Shaping an antibody against an archaeal ArsR family regulator

The target is an ArsR family transcriptional regulator from Candidatus Lokiarchaeota, possibly just one domain of it. Its site is a patch of helices and neighboring loops, and the binder is an antibody Fv.

Target sequence: MVDHAFYLKAVNNPIRREMLRFLNEVEKTSQEDLFEKLKANNILDKEDVFKYNIDYLIQADCVKKIEEDGNKINFKILQAGKVIEKY

Starting binder: VH: QVQLQQSGAELARPGASVKLSCKASGYTFTSVIISWVKQRTGQGLEWIGENAPSINSAYHNEKFRGKATLTADKSSSTAYVQLSSLTSEDSAVYFCARSDYETYETYWGQGTLVTVSA VL: DVLMTQTPLSLPVSLGDQASISCRSSQSLLDFNGGNDLEWYLQKPGQSPKLLIYKASNRDSGVPDRFSGSGSGTDFTLKISRVEAEDLGVYYCFQDYLLPYTFGGGTKLEIK

Computed backbone of the complex, before any changes:
Amino acid sequence: MVDHAFYLKAVNNPIRREMLRFLNEVEKTSQEDLFEKLKANNILDKEDVFKYNIDYLIQADCVKKIEEDGNKINFKILQAGKVIEKY
Amino acid sequence: QVQLQQSGAELARPGASVKLSCKASGYTFTSVIISWVKQRTGQGLEWIGENAPSINSAYHNEKFRGKATLTADKSSSTAYVQLSSLTSEDSAVYFCARSDYETYETYWGQGTLVTVSA
Amino acid sequence: DVLMTQTPLSLPVSLGDQASISCRSSQSLLDFNGGNDLEWYLQKPGQSPKLLIYKASNRDSGVPDRFSGSGSGTDFTLKISRVEAEDLGVYYCFQDYLLPYTFGGGTKLEIK
């Protein structure tokens, strides 16, 4: 169970809110597609910024990281990430 | 009592590397953020980056990419900054600070002086 | 990067005076929880910075009530109702909302 103070910290950031908004649109997408979409919308442009912020969302149970064959990484929106979209 | 113990002063030559440590005691390492801050003599404060042990990750200020590498060891409650390819511009006091995202308690280490001279 | 502009750069006072220090951010620091992610620090010569105010207006534990923080969005103020000798030093504002986090340039509070 995710600590409430940590959850609030994790979702209280504009980059992470945009990540959640895009993931709510598609529900699941590849790491490459999500990163490129964020770059194209001028949300971020560096891989280490992307990784740092998505790690917050994974740890907050807003996003699930799914590793597939060939070391492909996908992200899937979870219920906690869907709920925050209304706020 | 919460304390941050920083490693001792470093005297280094240009081109060398040093690794500074910041050991936390008296609190749970997982609920805090460990930041690193640079201050050159007579100048202001620059934020280098932070370790977030709760997510097993660190963020590096772009201005320090390639210069500073932040790591942490949960088992020893110690955060590190490694400074590489040292130049005179790296001569400064380096502070670590911890903040607790639940309580907002904030503590600073005493600082580590790094001197780079030929 | 969020630019943090402090004014004045130097603030000479007499003991017992009121002091007011301004910090302006280039972007809003109002977060999604309704808090302003702005901190005030005091650094005395030869010492580490010490937190005074967090979330723009909350005093850290042990900070005298003569210190008060106010403001929202992009404009923030630190006030000291009656300056004492222990209050002298350099004051920094700091934002921890938008990466990379940034300090203001500092305001030196000193005796006339």

Every structure here is a model, and every verdict on binding is a prediction drawn from modeling, with nothing measured. Numbering is sequential along each chain. Binder residues carry VH or VL, and the rest belong to the target.

At the start, CDR-H2 lies against the target's Y52, CDR-H3 covers A5, F6 and K9, and the VL loops meet N12, N13 and P14. Each candidate is built on and compared with the template, the best design so far.

What happens with VH I55->Q/A58->K/Y59->H? Predicted affinity decreases sharply. In the template, VH I55 rests against F6, Y52, D55, Y56 and Q59, VH Y59 meets V49 and Y52, and VH A58 only grazes Y52. The candidate cannot be placed reliably. Making this CDR-H2 surface more polar may be the problem, but no single change can be blamed.

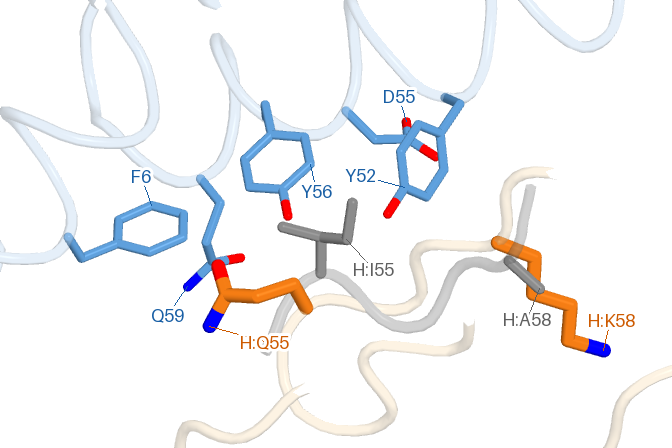
VH I55->Q/A58->K overlaid on the template's pose near target F6, Y52, D55, Y56 and Q59, with old side chains gray, new ones orange and target residues blue. These views use one predicted model apiece and draw its polar contacts as dashes; a bond that most other predictions lack is treated as absent in the text.

How does VH S54->I fare in the same loop? It is predicted to be helpful. Serine hardly reaches F6 and Q59, while isoleucine settles against both, probably burying nonpolar surface that was left open. This candidate becomes the template.

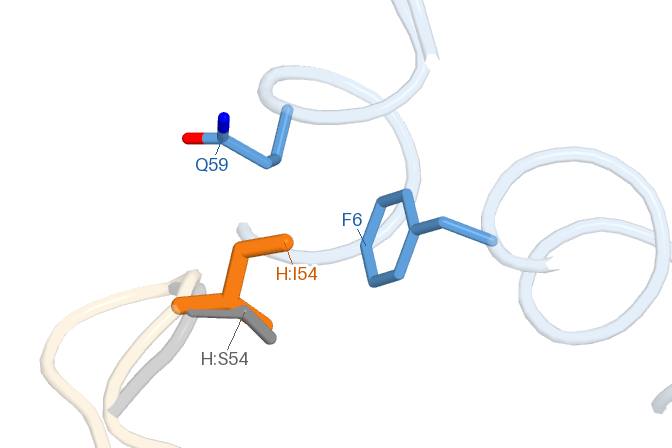
VH S54->I beside target F6 and Q59.

Does VL D96->S, in CDR-L3, matter? Predicted affinity is essentially unchanged. Neither residue keeps a steady contact with the target, so the charge seems to matter little here. The template keeps its aspartate.

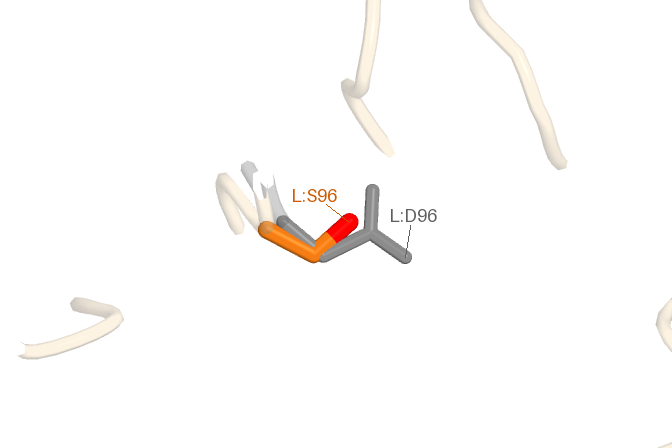
VL D96->S, with no target residue near enough to draw.

What about VH S57->G? The change is predicted to be harmless, with no real gain, and is not kept. Glycine gives up most of serine's contact with Y52. Meanwhile VH A52 picks up Y56 and VH I55 loses F6, so small adjustments may cancel out.

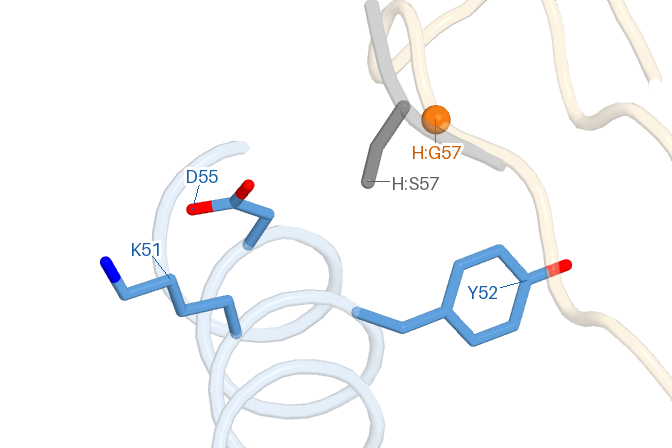
VH S57->G near target K51, Y52 and D55.

What does VH E102->Y do in CDR-H3? Predicted affinity decreases. The glutamate touches A5 and sits near the like-charged D3, while tyrosine keeps the A5 contact and removes that apparent repulsion. The contacts do not explain the loss.

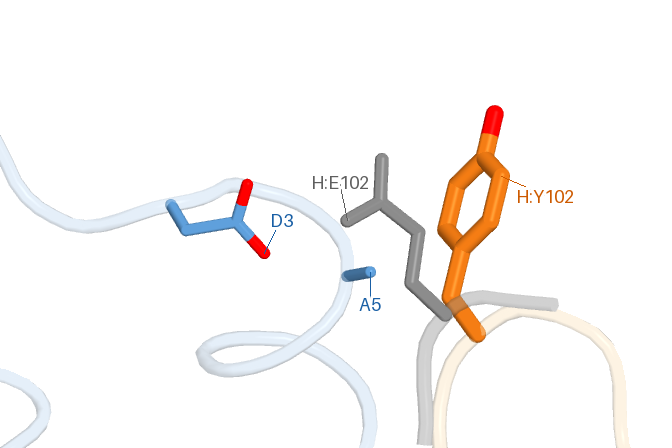
VH E102->Y near target D3 and A5.

How does a ring compare, in VH I54->F? It is predicted to be harmful. Phenylalanine meets F6 and Q59 just as isoleucine does, but VH I33 loses touch with K9. The bulkier side chain may nudge nearby packing out of place.

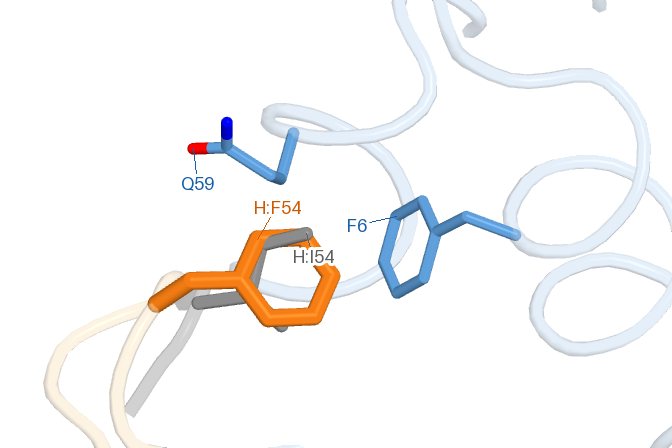
VH I54->F beside target F6 and Q59.

And VH Y59->L? Predicted affinity holds about level, so the template stays. Leucine covers V49 and Y52 as tyrosine does, while VL L99 gains V49 and VH I55 loses F6. Nonpolar contact seems sufficient here, with or without a ring.

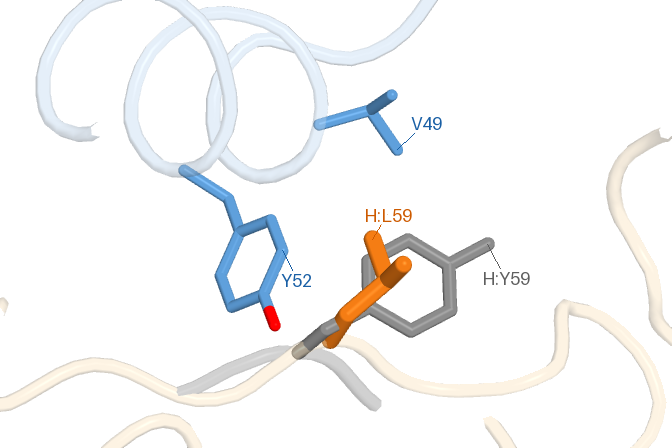
VH Y59->L beside target V49 and Y52.

What comes of VH S57->K? It is predicted to be very harmful. Serine sits against Y52, but lysine finds no steady partner and the binder shifts. VH I55 loses F6, VH Y59 loses V49 and VL F32 loses P14. Since glycine is tolerated, this spot probably lacks room for a long, charged side chain.

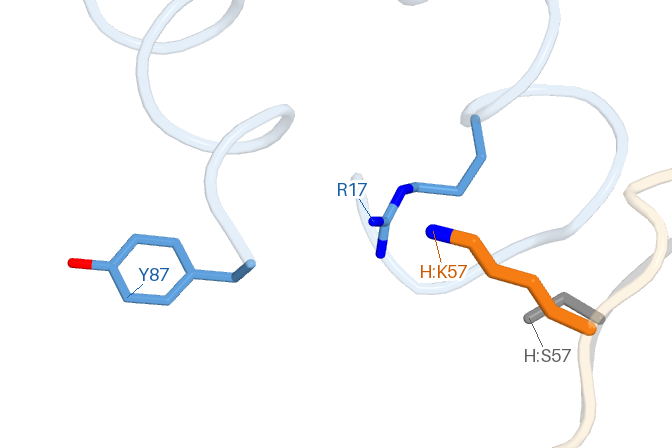
VH S57->K with the two binders overlaid, and target R17 and Y87 drawn.

Over in CDR-L1, what is the effect of VL F32->L? Predicted affinity decreases. Phenylalanine spreads across N12, N13, P14 and R17. Leucine retains the backbone hydrogen bond to N12 and the packing with N12 and R17, but lets go of N13 and P14. A broad, flat ring seems to cover this loop better.

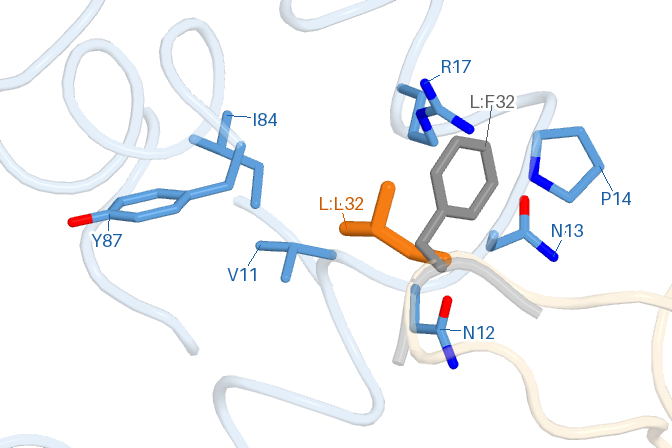
VL F32->L near target N12, N13, P14 and R17.

How does VH I55->V with VL D31->Y/Y97->R turn out? The combination is predicted to be strongly harmful. It shortens VH I55 beside Y52 and Y56, removes the VL D31 side chain that hydrogen-bonds to N12, and puts a charge where VL Y97 lies against P14. No trustworthy pose emerges, and the changes' separate effects are unknown.

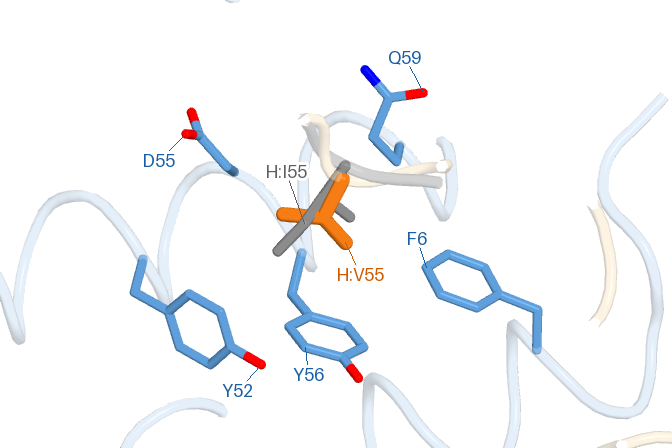
VH I55->V near target F6, Y52, D55, Y56 and Q59.

What about VH E50->I/Y59->H with VL L99->T? Predicted affinity decreases steeply. All these positions touch Y52 in the template, VH E50 with a hydrogen bond. The candidate docks differently, with VH I50 on A5 and L8, VH H59 bonded to H4, and VL T99 bonded to D3. These new contacts apparently cannot replace the hold around Y52.

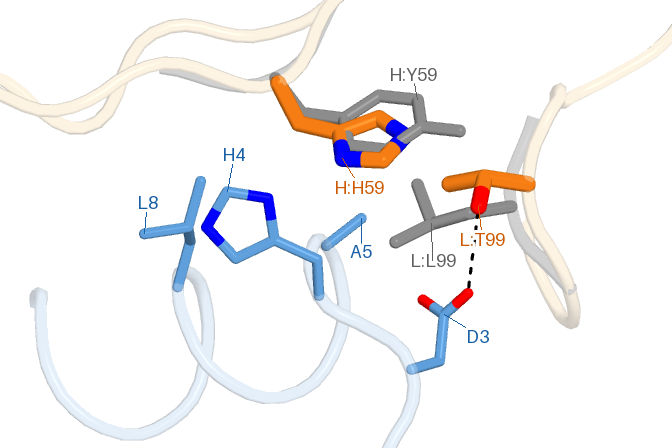
VH Y59->H and VL L99->T with the two binders overlaid, near target D3, H4, A5 and L8.

What does VH I33->D bring to CDR-H1? Predicted affinity increases. Isoleucine simply leans on K9, whereas aspartate forms a salt bridge with it and both touches and hydrogen-bonds to Y56. VH E50 also pairs with K9, and VH Y101 trades A5 and F6 for L8, while VH I55 loses F6. Giving the lysine and the tyrosine hydroxyl a polar partner likely outweighs the lost packing. This is the new template.

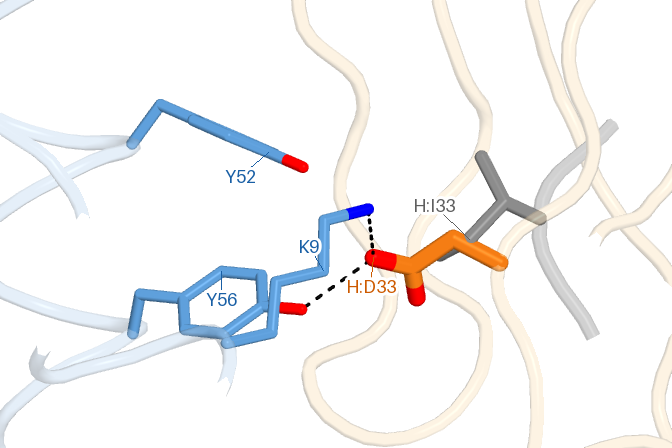
VH I33->D among target K9, Y52 and Y56.

How does VH S31->R with VL N33->L/L99->P perform? The set is predicted to be helpful and is carried forward. VH R31 makes a salt bridge with D3, which serine only brushes. VL L33 rests on L8 and N12, where asparagine now scarcely reaches N12. VL P99, like the leucine in this template, has only glancing contact.

Elsewhere, VH Y101 leaves L8, regains F6 and hydrogen-bonds to Y56, and VL D31 restores its bond to N12. VH D33 and VH E50 lose their salt bridges to K9, so those appear dispensable. The new charge pair and packing are plausible sources of the gain, but neither is tested alone.

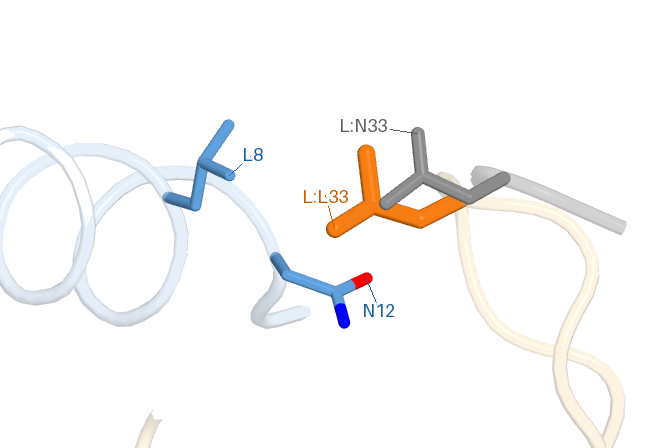
VL N33->L beside target L8 and N12.

What follows from VH I54->Y/Y101->D with VL L33->H? Predicted affinity decreases. VH Y54 still meets F6 and Q59, but VH D101 keeps only K9, giving up A5, F6 and the bond to Y56. VL H33 hydrogen-bonds to N12 and leaves L8, while VL D31 and VL F32 lose their own bonds to N12. VH D33 recovers its K9 salt bridge, which apparently does not offset these combined losses.

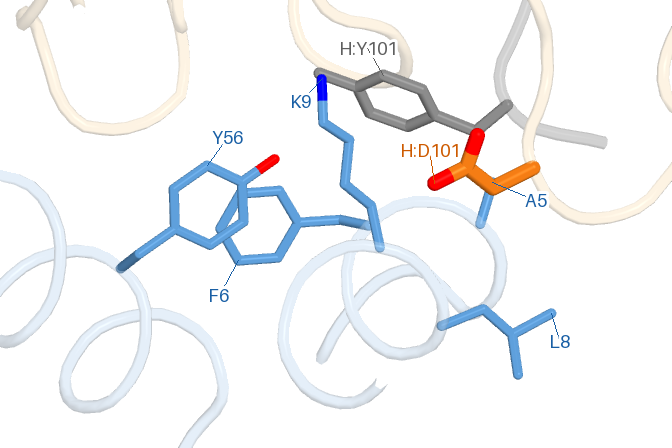
VH Y101->D near target A5, F6, L8, K9 and Y56.

And VH D33->I/Y101->Q with VL F32->I? Together they are predicted to be severely harmful. VH I33 touches Y56 without hydrogen-bonding to it, and VH Q101 keeps A5 and K9 but loses F6 and its own bond to Y56. VL I32 reaches I84 but drops N13 and P14. The single changes seen earlier at VH 33 and VL 32 suggest that both contribute.

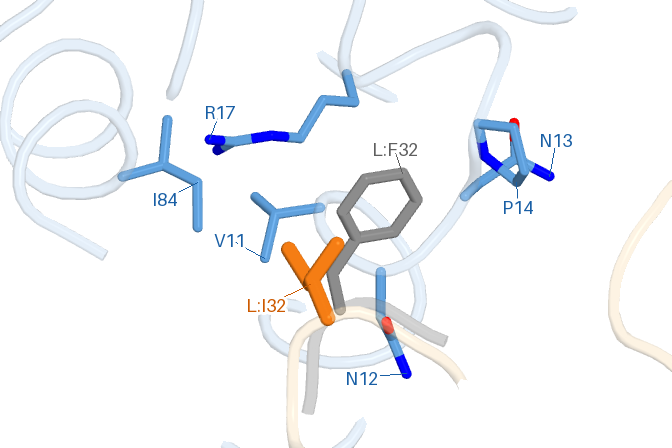
VL F32->I near target N12, N13, P14, R17 and I84.

How does VH A52->W/I54->L with VL D31->Y fare? Predicted affinity decreases greatly. Tryptophan replaces a small alanine lying against the target's Y52, leucine reshapes the contact with F6 and Q59, and tyrosine replaces an aspartate bonded to N12. The model yields no dependable pose, so crowding is a reasonable guess but unconfirmed.

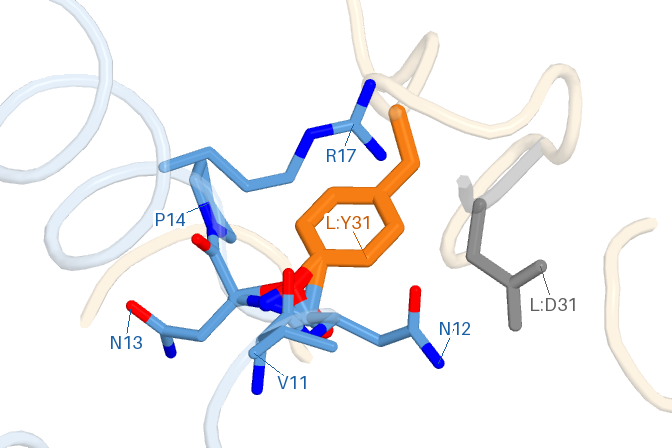
VL D31->Y near target N12, N13, P14 and R17.

The best design carries VH S31->R/I33->D/S54->I and VL N33->L/L99->P. Its interface is modeled with confidence, and it is predicted to bind far better than the starting antibody.

Final binder: VH: QVQLQQSGAELARPGASVKLSCKASGYTFTRVDISWVKQRTGQGLEWIGENAPIINSAYHNEKFRGKATLTADKSSSTAYVQLSSLTSEDSAVYFCARSDYETYETYWGQGTLVTVSA VL: DVLMTQTPLSLPVSLGDQASISCRSSQSLLDFLGGNDLEWYLQKPGQSPKLLIYKASNRDSGVPDRFSGSGSGTDFTLKISRVEAEDLGVYYCFQDYLPPYTFGGGTKLEIK

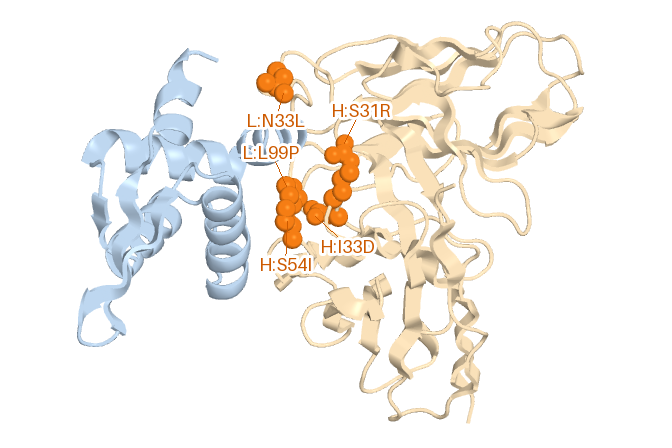
The final complex, with the target pale blue, the binder pale orange and side chains that differ from the start as orange spheres.

So what does this target want? Around its Y52, the predictions favor a close CDR-H2 fit, with a hydrogen bond from VH E50, small residues at VH 52 and 57, and nonpolar packing from VH I55 and tyrosine or leucine at VH 59. Against F6 and Q59, isoleucine at VH 54 does better than serine or phenylalanine. Near K9 and Y56, the models prefer aspartate at VH 33, with VH Y101 covering A5 and F6 and also bonding to Y56.

Along the N12 to P14 loop, they favor the ring of VL F32, backed by a hydrogen bond from VL D31 and packing from VL Y97 and VL L98. VH R31 opposite D3 and VL L33 against L8 look useful, though only as part of a group. Framework salt bridges from VH E62 to K46 and VH R65 to D48 complete the edge.

The predictions argue against lysine at VH 57, a ring at VH 54, a smaller aliphatic residue at VL 32, tyrosine at VH 102, and replacing several established contacts around Y52 or N12 at once.